# Two binder helices on a DUF7674 domain

The target is the DUF7674 domain-containing protein from *Chryseobacterium*, possibly one domain of it.

Target sequence: MEKELILNLFNRIPDFKTKFDLDDDDPLFIVFGGLGTYIEELHNSKYKIVKYNIKSATIKNDQDILNIIFNYLSEIFNNDDQEIHNLINVSVWEVIPTLKHGYVIAKDFMSDLMYSEFLKNYPYENHKNDWDNENYYSEEELRRIFEPDSADL

Starting minibinder sequence: MSDEERKEEFLEFYMYEFEKHMEEIREIAEEKGLSEELEEILEEFNEEMEEVEEIENLREFRRELYEAFQELFPEIRKLLR

Predicted structure:
Amino acid sequence: MEKELILNLFNRIPDFKTKFDLDDDDPLFIVFGGLGTYIEELHNSKYKIVKYNIKSATIKNDQDILNIIFNYLSEIFNNDDQEIHNLINVSVWEVIPTLKHGYVIAKDFMSDLMYSEFLKNYPYENHKNDWDNENYYSEEELRRIFEPDSADL
Amino acid sequence: MSDEERKEEFLEFYMYEFEKHMEEIREIAEEKGLSEELEEILEEFNEEMEEVEEIENLREFRRELYEAFQELFPEIRKLLR
């Protein structure tokens, strides 16, 4: 149920509701769009990015908040609801390839299973021109980002 | 996929989700006798959306698209609470 998902998210990130002027009765796509924007802000804070006319502020505990967000997404993504999956893809995951270090964020903060599914939906080769960061990944770093989990290789 | 095709996907998704919720919102406004006030809010939103649709940069487009909706729903909430 959308309301239960929203309330759970607000409980995990107490400041999120006020930061994005959200309400318990707002549509889920608006709430999830806020997560996408927050991930961008947290990414910019983590990598100390000052870009163009986009405000970039240091956010204390940015890595902790990123962990909370991606743990929440992993839990709801496991519910196998196609409508929820589409919302996450369009409202949240679509932001990630547009970030200078987006694939590193995905690698670092998604579970291995969720990262594998993310790459199926947003293959690096199809989205490499979305990046504002063409000089931030070496070929060696790209190979590391796409390296399979070490467990069974 | 081109930036223009990606913009169309974002716009179609957000408009689809928006229209699903607007059916109920218009019914509530009609019940409360606030349909004209709601349509005034929506007219301002549509004017803003015309400017957003002209944005060429994909990341800027996505951000401005979301912000338009983020500004709209508090106004609807205030009207209909």

The structures and binding effects described here were all computed, and none was measured in an experiment.

## Helix 3 and the patch around P27 and F29

The first candidate carried L58I. L58 sits at the start of the binder's helix 3 and had no steady contact with the target. The substitution was predicted to be neutral, and the parent stayed as it was. I58 found no steady contact either, which is unsurprising for a swap between two greasy side chains of the same size.

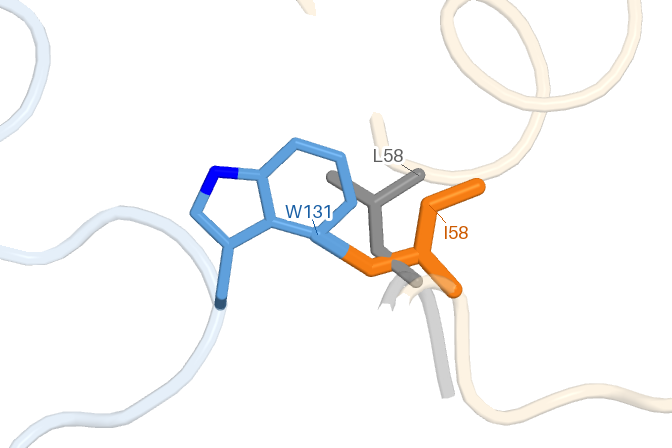
L58I in close-up, with the old side chain in gray, the new one in orange and the target's W131 in blue. The close-ups each come from a single predicted structure, whose polar contacts are dashed; only those that persist from model to model count as bonds in the text.

The next candidate combined F10H/H21F/F73G. On helix 1, F10 packed on the target's V90 and E94, and H21 on its P27 and F29. On helix 3, F73 packed on P27, F29 and I30. Computed binding went down, so none of the three was kept. H10 held on to V90 and gained an H-bond to E94, while F21 kept only P27. G73 touched nothing steadily, and the neighboring Y66 and F69 lost their packing on I30. The likeliest cause is the missing aromatic side chain at 73, since glycine has nothing to fill that space, but the three substitutions were not separated.

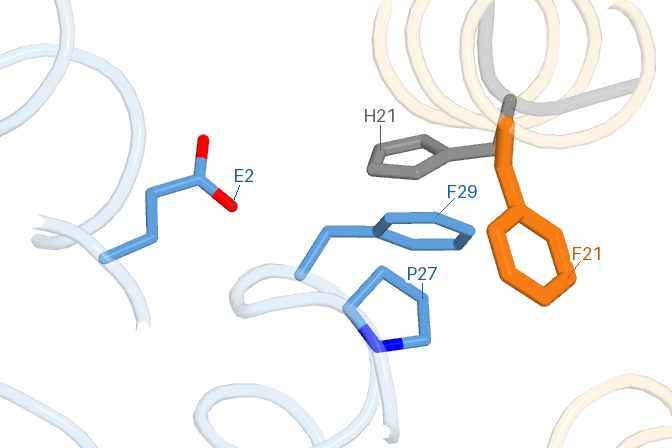
H21F in close-up, with the target's E2, P27 and F29.

R63E/F73K/R77E followed, all on helix 3. R63 had no steady contact. F73 again covered P27, F29 and I30, and R77, near the helix's end, formed salt bridges with the target's D21 and D26 and packed on D23. This combination was predicted to be strongly deleterious, and the parent was retained. The model no longer placed the binder dependably, so its new contacts cannot be read. A plausible inference is that a glutamate at 77 would be repelled by the acidic cluster that R77 had paired with, though the loss of F73 may have mattered as much.

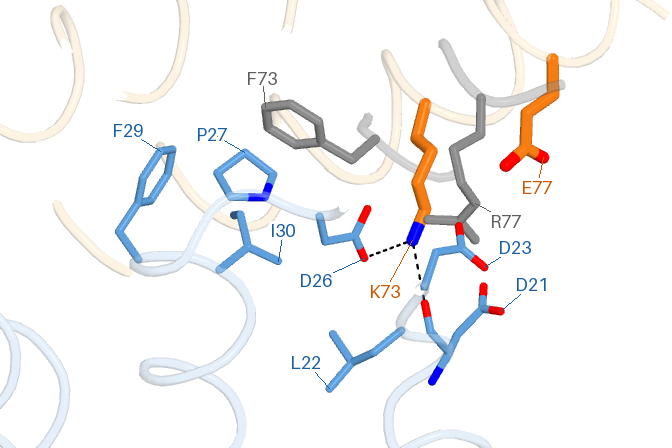
F73K and R77E in close-up, with the target's D21, L22, D23, D26, P27, F29 and I30.

## Facing L87, V90 and V95

F13R tested the middle of the binder's helix 1, where F13 packed on the target's L87 and V90. Computed binding hardly moved, and the parent kept its phenylalanine. R13 still lay against V90 but gave up L87. Arginine's long side chain may have preserved enough of the contact to offset the lost aromatic ring.

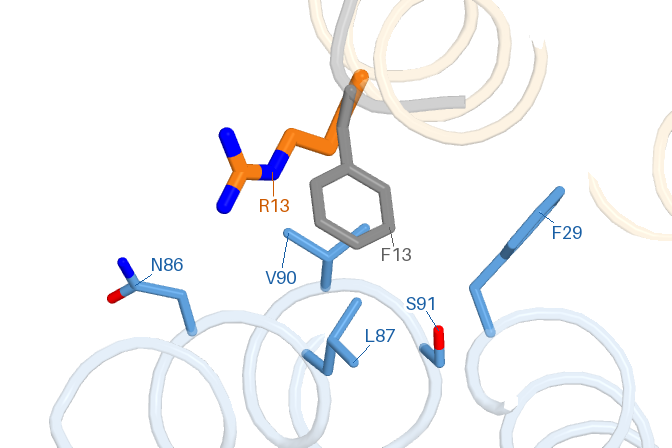
F13R in close-up, with the target's F29, N86, L87, V90 and S91.

R62N came next. On helix 3, R62 made an H-bond to the backbone of the target's S91 and packed on V95. The change was predicted to be neutral and was not carried forward. The shorter N62 turned to E94 instead, with an H-bond and some packing. One polar interaction seems to have replaced another, at no clear gain or cost.

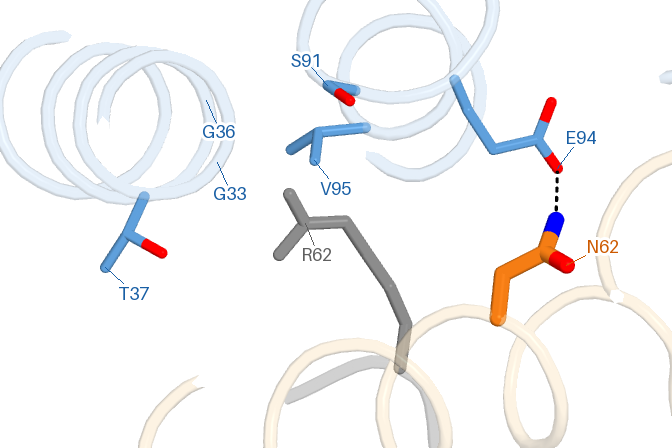
R62N in close-up, with the target's G33, G36, T37, S91, E94 and V95.

## The glycine surface and E94

Y66W changed a residue in the middle of helix 3. Y66 lay on the target's I30, G33 and G34 and made H-bonds to the backbone of I30 and G34. Computed binding went up, and W66 entered the parent. The tryptophan kept the H-bond to I30's backbone and lost the one to G34's, while its packing spread to F20 and T37. Because this substitution was made alone, the predicted gain belongs to it. The probable reason is size: glycines leave room above them, and the larger aromatic ring system covered more of that surface.

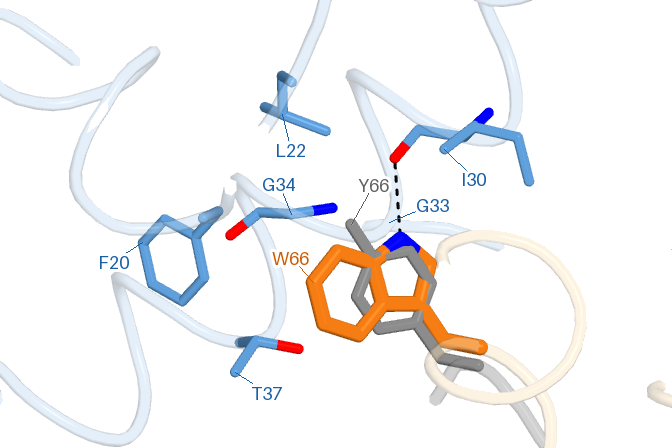
Y66W in close-up, with the target's F20, L22, I30, G33, G34 and T37.

With W66 in place, E9V was tried on helix 1. E9 had sat close to the target's E94, two like charges near each other. The candidate was predicted to be neutral, and E9 stayed. V9 made no steady contact of its own. Relieving the repulsion may have been worth little because nothing attractive took its place.

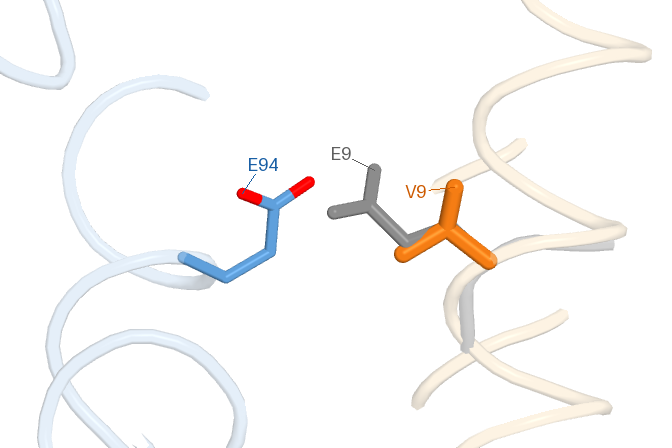
E9V in close-up, with the target's E94.

## The far end of helix 3

F73Y returned to the position facing P27, this time alone. In the current parent, F73 packed on the target's P27 and I30. Computed binding was essentially unchanged, and phenylalanine remained. Y73 packed on the same two residues, which suggests that the aromatic ring does most of the work here and that the added hydroxyl matters little.

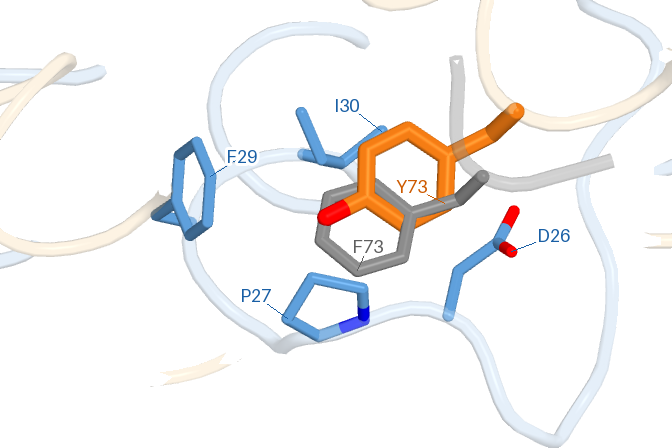
F73Y in close-up, with the target's D26, P27, F29 and I30.

One residue further along, P74V replaced a proline that had no steady contact with the target. This substitution was predicted to be beneficial, and V74 joined W66 in the parent. Yet V74 only grazed the target's D21, so the contacts do not explain the gain. R77 did recover a salt bridge with D21, but it had done the same in the F73Y candidate without any predicted benefit. The cause is best left open.

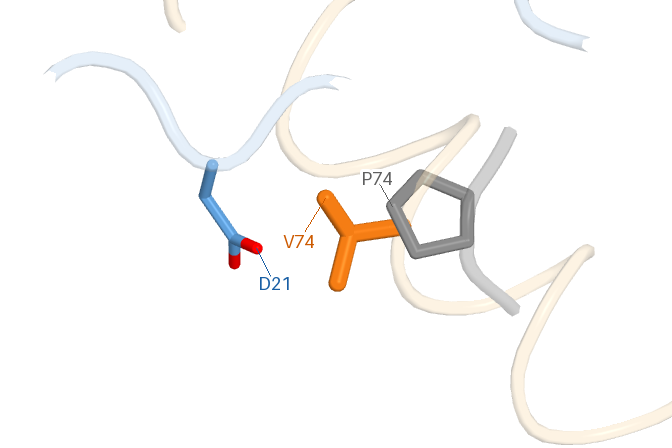
P74V in close-up, with the target's D21.

## Helix 1 alongside F29

F18L altered a helix 1 residue that made only marginal contact with the target's F29. The effect was predicted to be neutral, and F18 was retained. L18 touched F29 just as lightly. A side chain with so little contact to lose can probably change size without much consequence.

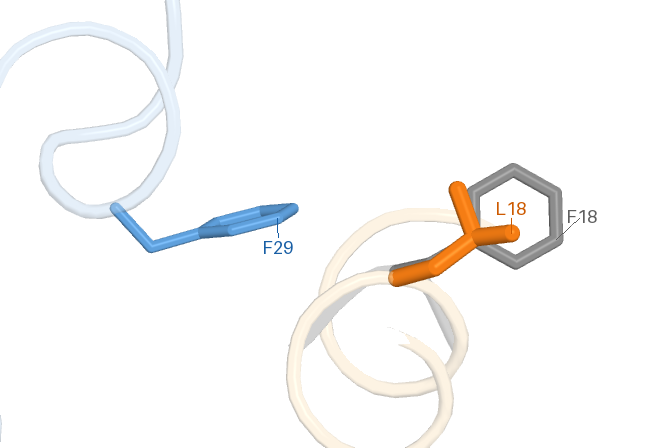
F18L in close-up, with the target's F29.

H21Y was next, also on helix 1, where H21 packed on the target's P27 and F29. Computed binding stayed level, so the histidine was kept. Y21 preserved both contacts and added an H-bond to the target's E2. That extra bond evidently counted for little in the prediction, and the shared packing on P27 and F29 fits the flat result.

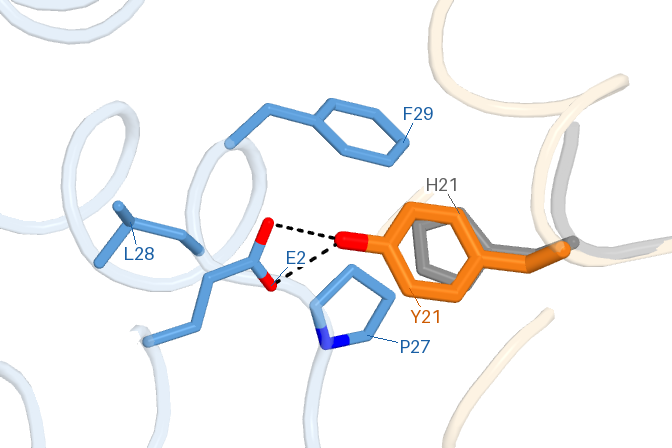
H21Y in close-up, with the target's E2, P27, L28 and F29.

## Polar positions from F20 to V90

F10M/R62H/Q70H changed one residue on helix 1 and two on helix 3. F10 packed on the target's V90 and E94. R62 made an H-bond to T37 and a salt bridge with E40, and packed on V95. Q70 made H-bonds to the backbone of F20 and D21 and packed on I30. Computed binding went up, and all three substitutions were carried into the parent. M10 kept E94 but not V90. H62 exchanged its earlier partners for an H-bond to V90's backbone. H70 kept both backbone H-bonds and I30, and added packing on D21. The broader H70 contact is one possible source of the gain, but the trio was tested together, and no single member can claim the credit.

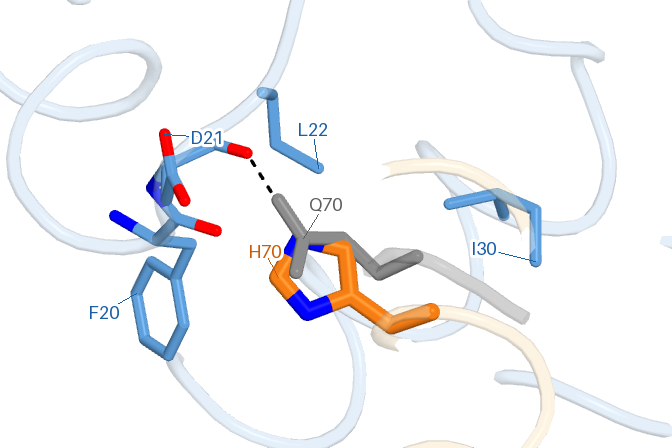
Q70H in close-up, with the target's F20, D21, L22 and I30.

E60K/H62R/A68T then put arginine back at 62, alongside two changes at helix 3 positions that had no steady contact. H62 had been bonded to the backbone of the target's V90. The result was predicted to be neutral, and the parent kept H62. R62 recovered its H-bond to T37, its salt bridge with E40 and its packing on V95, while K60 and T68 touched nothing steadily. Histidine and arginine therefore look roughly interchangeable at 62, provided the two companions were not masking a difference.

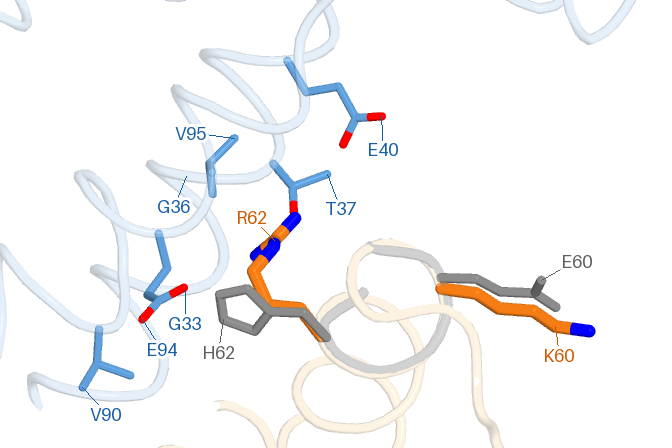
H62R and E60K in close-up, with the target's G33, G36, T37, E40, V90, E94 and V95.

## The P27 patch and the D132 edge

H21Y was tried again on the updated parent, in which H21 packed only on the target's P27. Once more it was predicted to be neutral, and H21 stayed. Y21 gained packing on F29 and an H-bond to E2. Even with more contact to win than before, the larger aromatic residue brought no computed advantage, and the contacts do not show why.

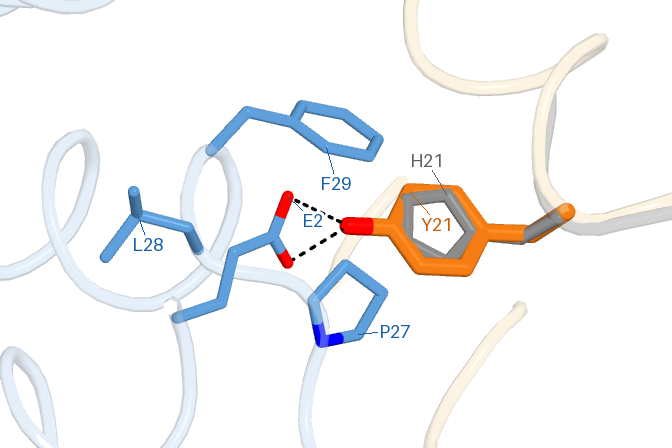
H21Y on the updated parent in close-up, with the target's E2, P27, L28 and F29.

H70Q/F73E/R77W changed three residues along the end of helix 3. H70 was bonded to the backbone of the target's F20 and D21 and packed on D21 and I30. F73 lay on P27, F29 and I30, and R77 held salt bridges with D21 and D26 while packing on D23. Computed binding fell sharply, and the parent was left alone. Q70 kept its backbone H-bonds and its place on I30. E73, however, lost its predecessor's packing and sat near D26, like charge beside like charge, and W77 packed on D25 without the salt bridges. The losses at 73 and 77 are the likelier causes, though they cannot be told apart.

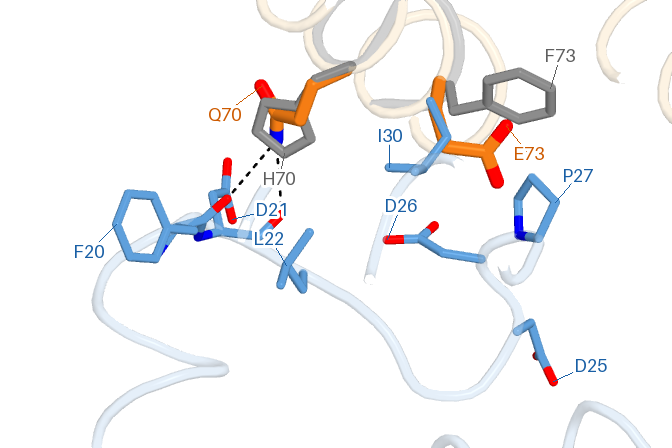
H70Q and F73E in close-up, with the target's F20, D21, L22, D25, D26, P27 and I30.

D3P/N57S/E60K affected the start of helix 1, the loop before helix 3 and the first turn of helix 3. None of the three original residues had a steady contact. The candidate was predicted to be neutral, and nothing was carried forward. S57 formed an H-bond to the target's D132, while P3 and K60 stayed clear of the surface. One new polar contact at this edge apparently added little.

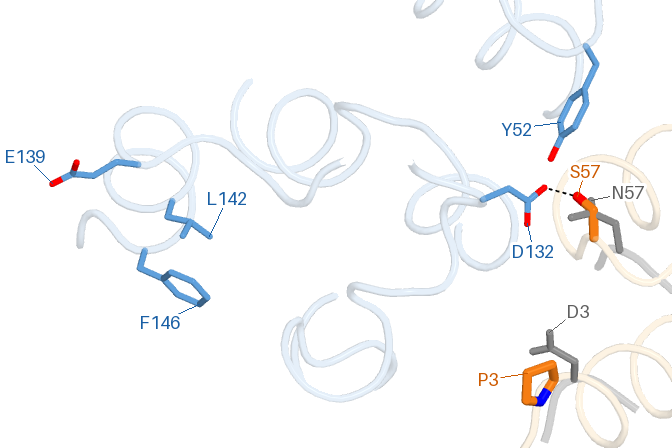
N57S and D3P in close-up, with the target's Y52, D132, E139, L142 and F146.

L58I was then repeated on the updated parent, where L58 still had no steady contact. Computed binding again held steady, and L58 remained. I58 just brushed the target's T98, too slight a contact to expect much from.

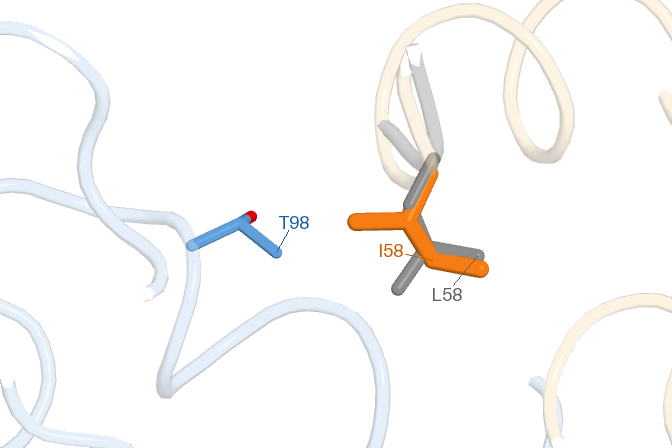
L58I on the updated parent in close-up, with the target's T98.

## The resulting complex

The best design was the parent carrying Y66W, P74V, F10M, R62H and Q70H. Its computed binding was far above that of the starting design, and its interface was modelled with confidence.

Final design sequence: MSDEERKEEMLEFYMYEFEKHMEEIREIAEEKGLSEELEEILEEFNEEMEEVEEIENLREFHRELWEAFHELFVEIRKLLR

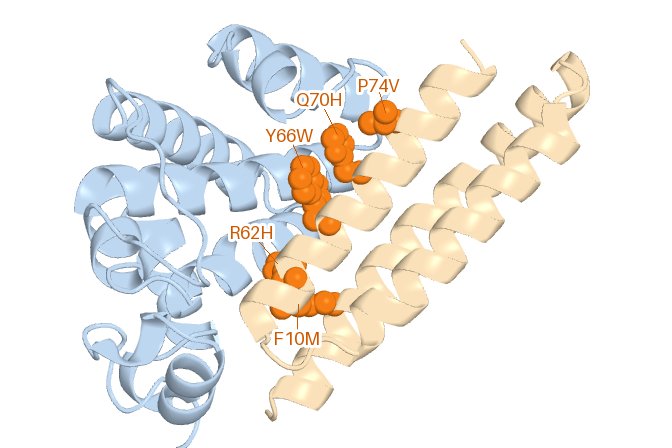
The whole final complex, with the target in pale blue, the binder in pale orange and the side chains that differ from the start as orange spheres.

## What this target wants from a binder

The predictions favor a broad aromatic side chain at binder position 66, over the target's I30, G33 and G34. Tryptophan over tyrosine is the clearest lesson here, because it was tested alone.

Position 73 should stay aromatic against P27 and I30. Phenylalanine and tyrosine performed alike, while every candidate with glycine, lysine or glutamate there fared worse, always with other changes present. Position 77 faces the target's D21, D23 and D26, which suits a positive charge. Glutamate and tryptophan appeared there only in strongly deleterious combinations that also altered 73, so arginine is the sensible choice rather than a proven need.

At position 70, a polar side chain that can bond to the backbone of F20 and D21 fits well. Histidine came in with a beneficial trio, but its edge over glutamine was never isolated. Methionine at 10 has the same uncertainty. Valine at 74 was favored on its own, for reasons the contacts do not reveal.

Other positions look tolerant. Position 62 accepted arginine, asparagine or histidine, 21 accepted histidine or tyrosine, and 13 accepted phenylalanine or arginine. Changes at 9, 18 and 58 made little difference. What the predictions advise against is removing the aromatic side chain at 73 or placing negative charge beside the target's acidic D21 to D26 stretch.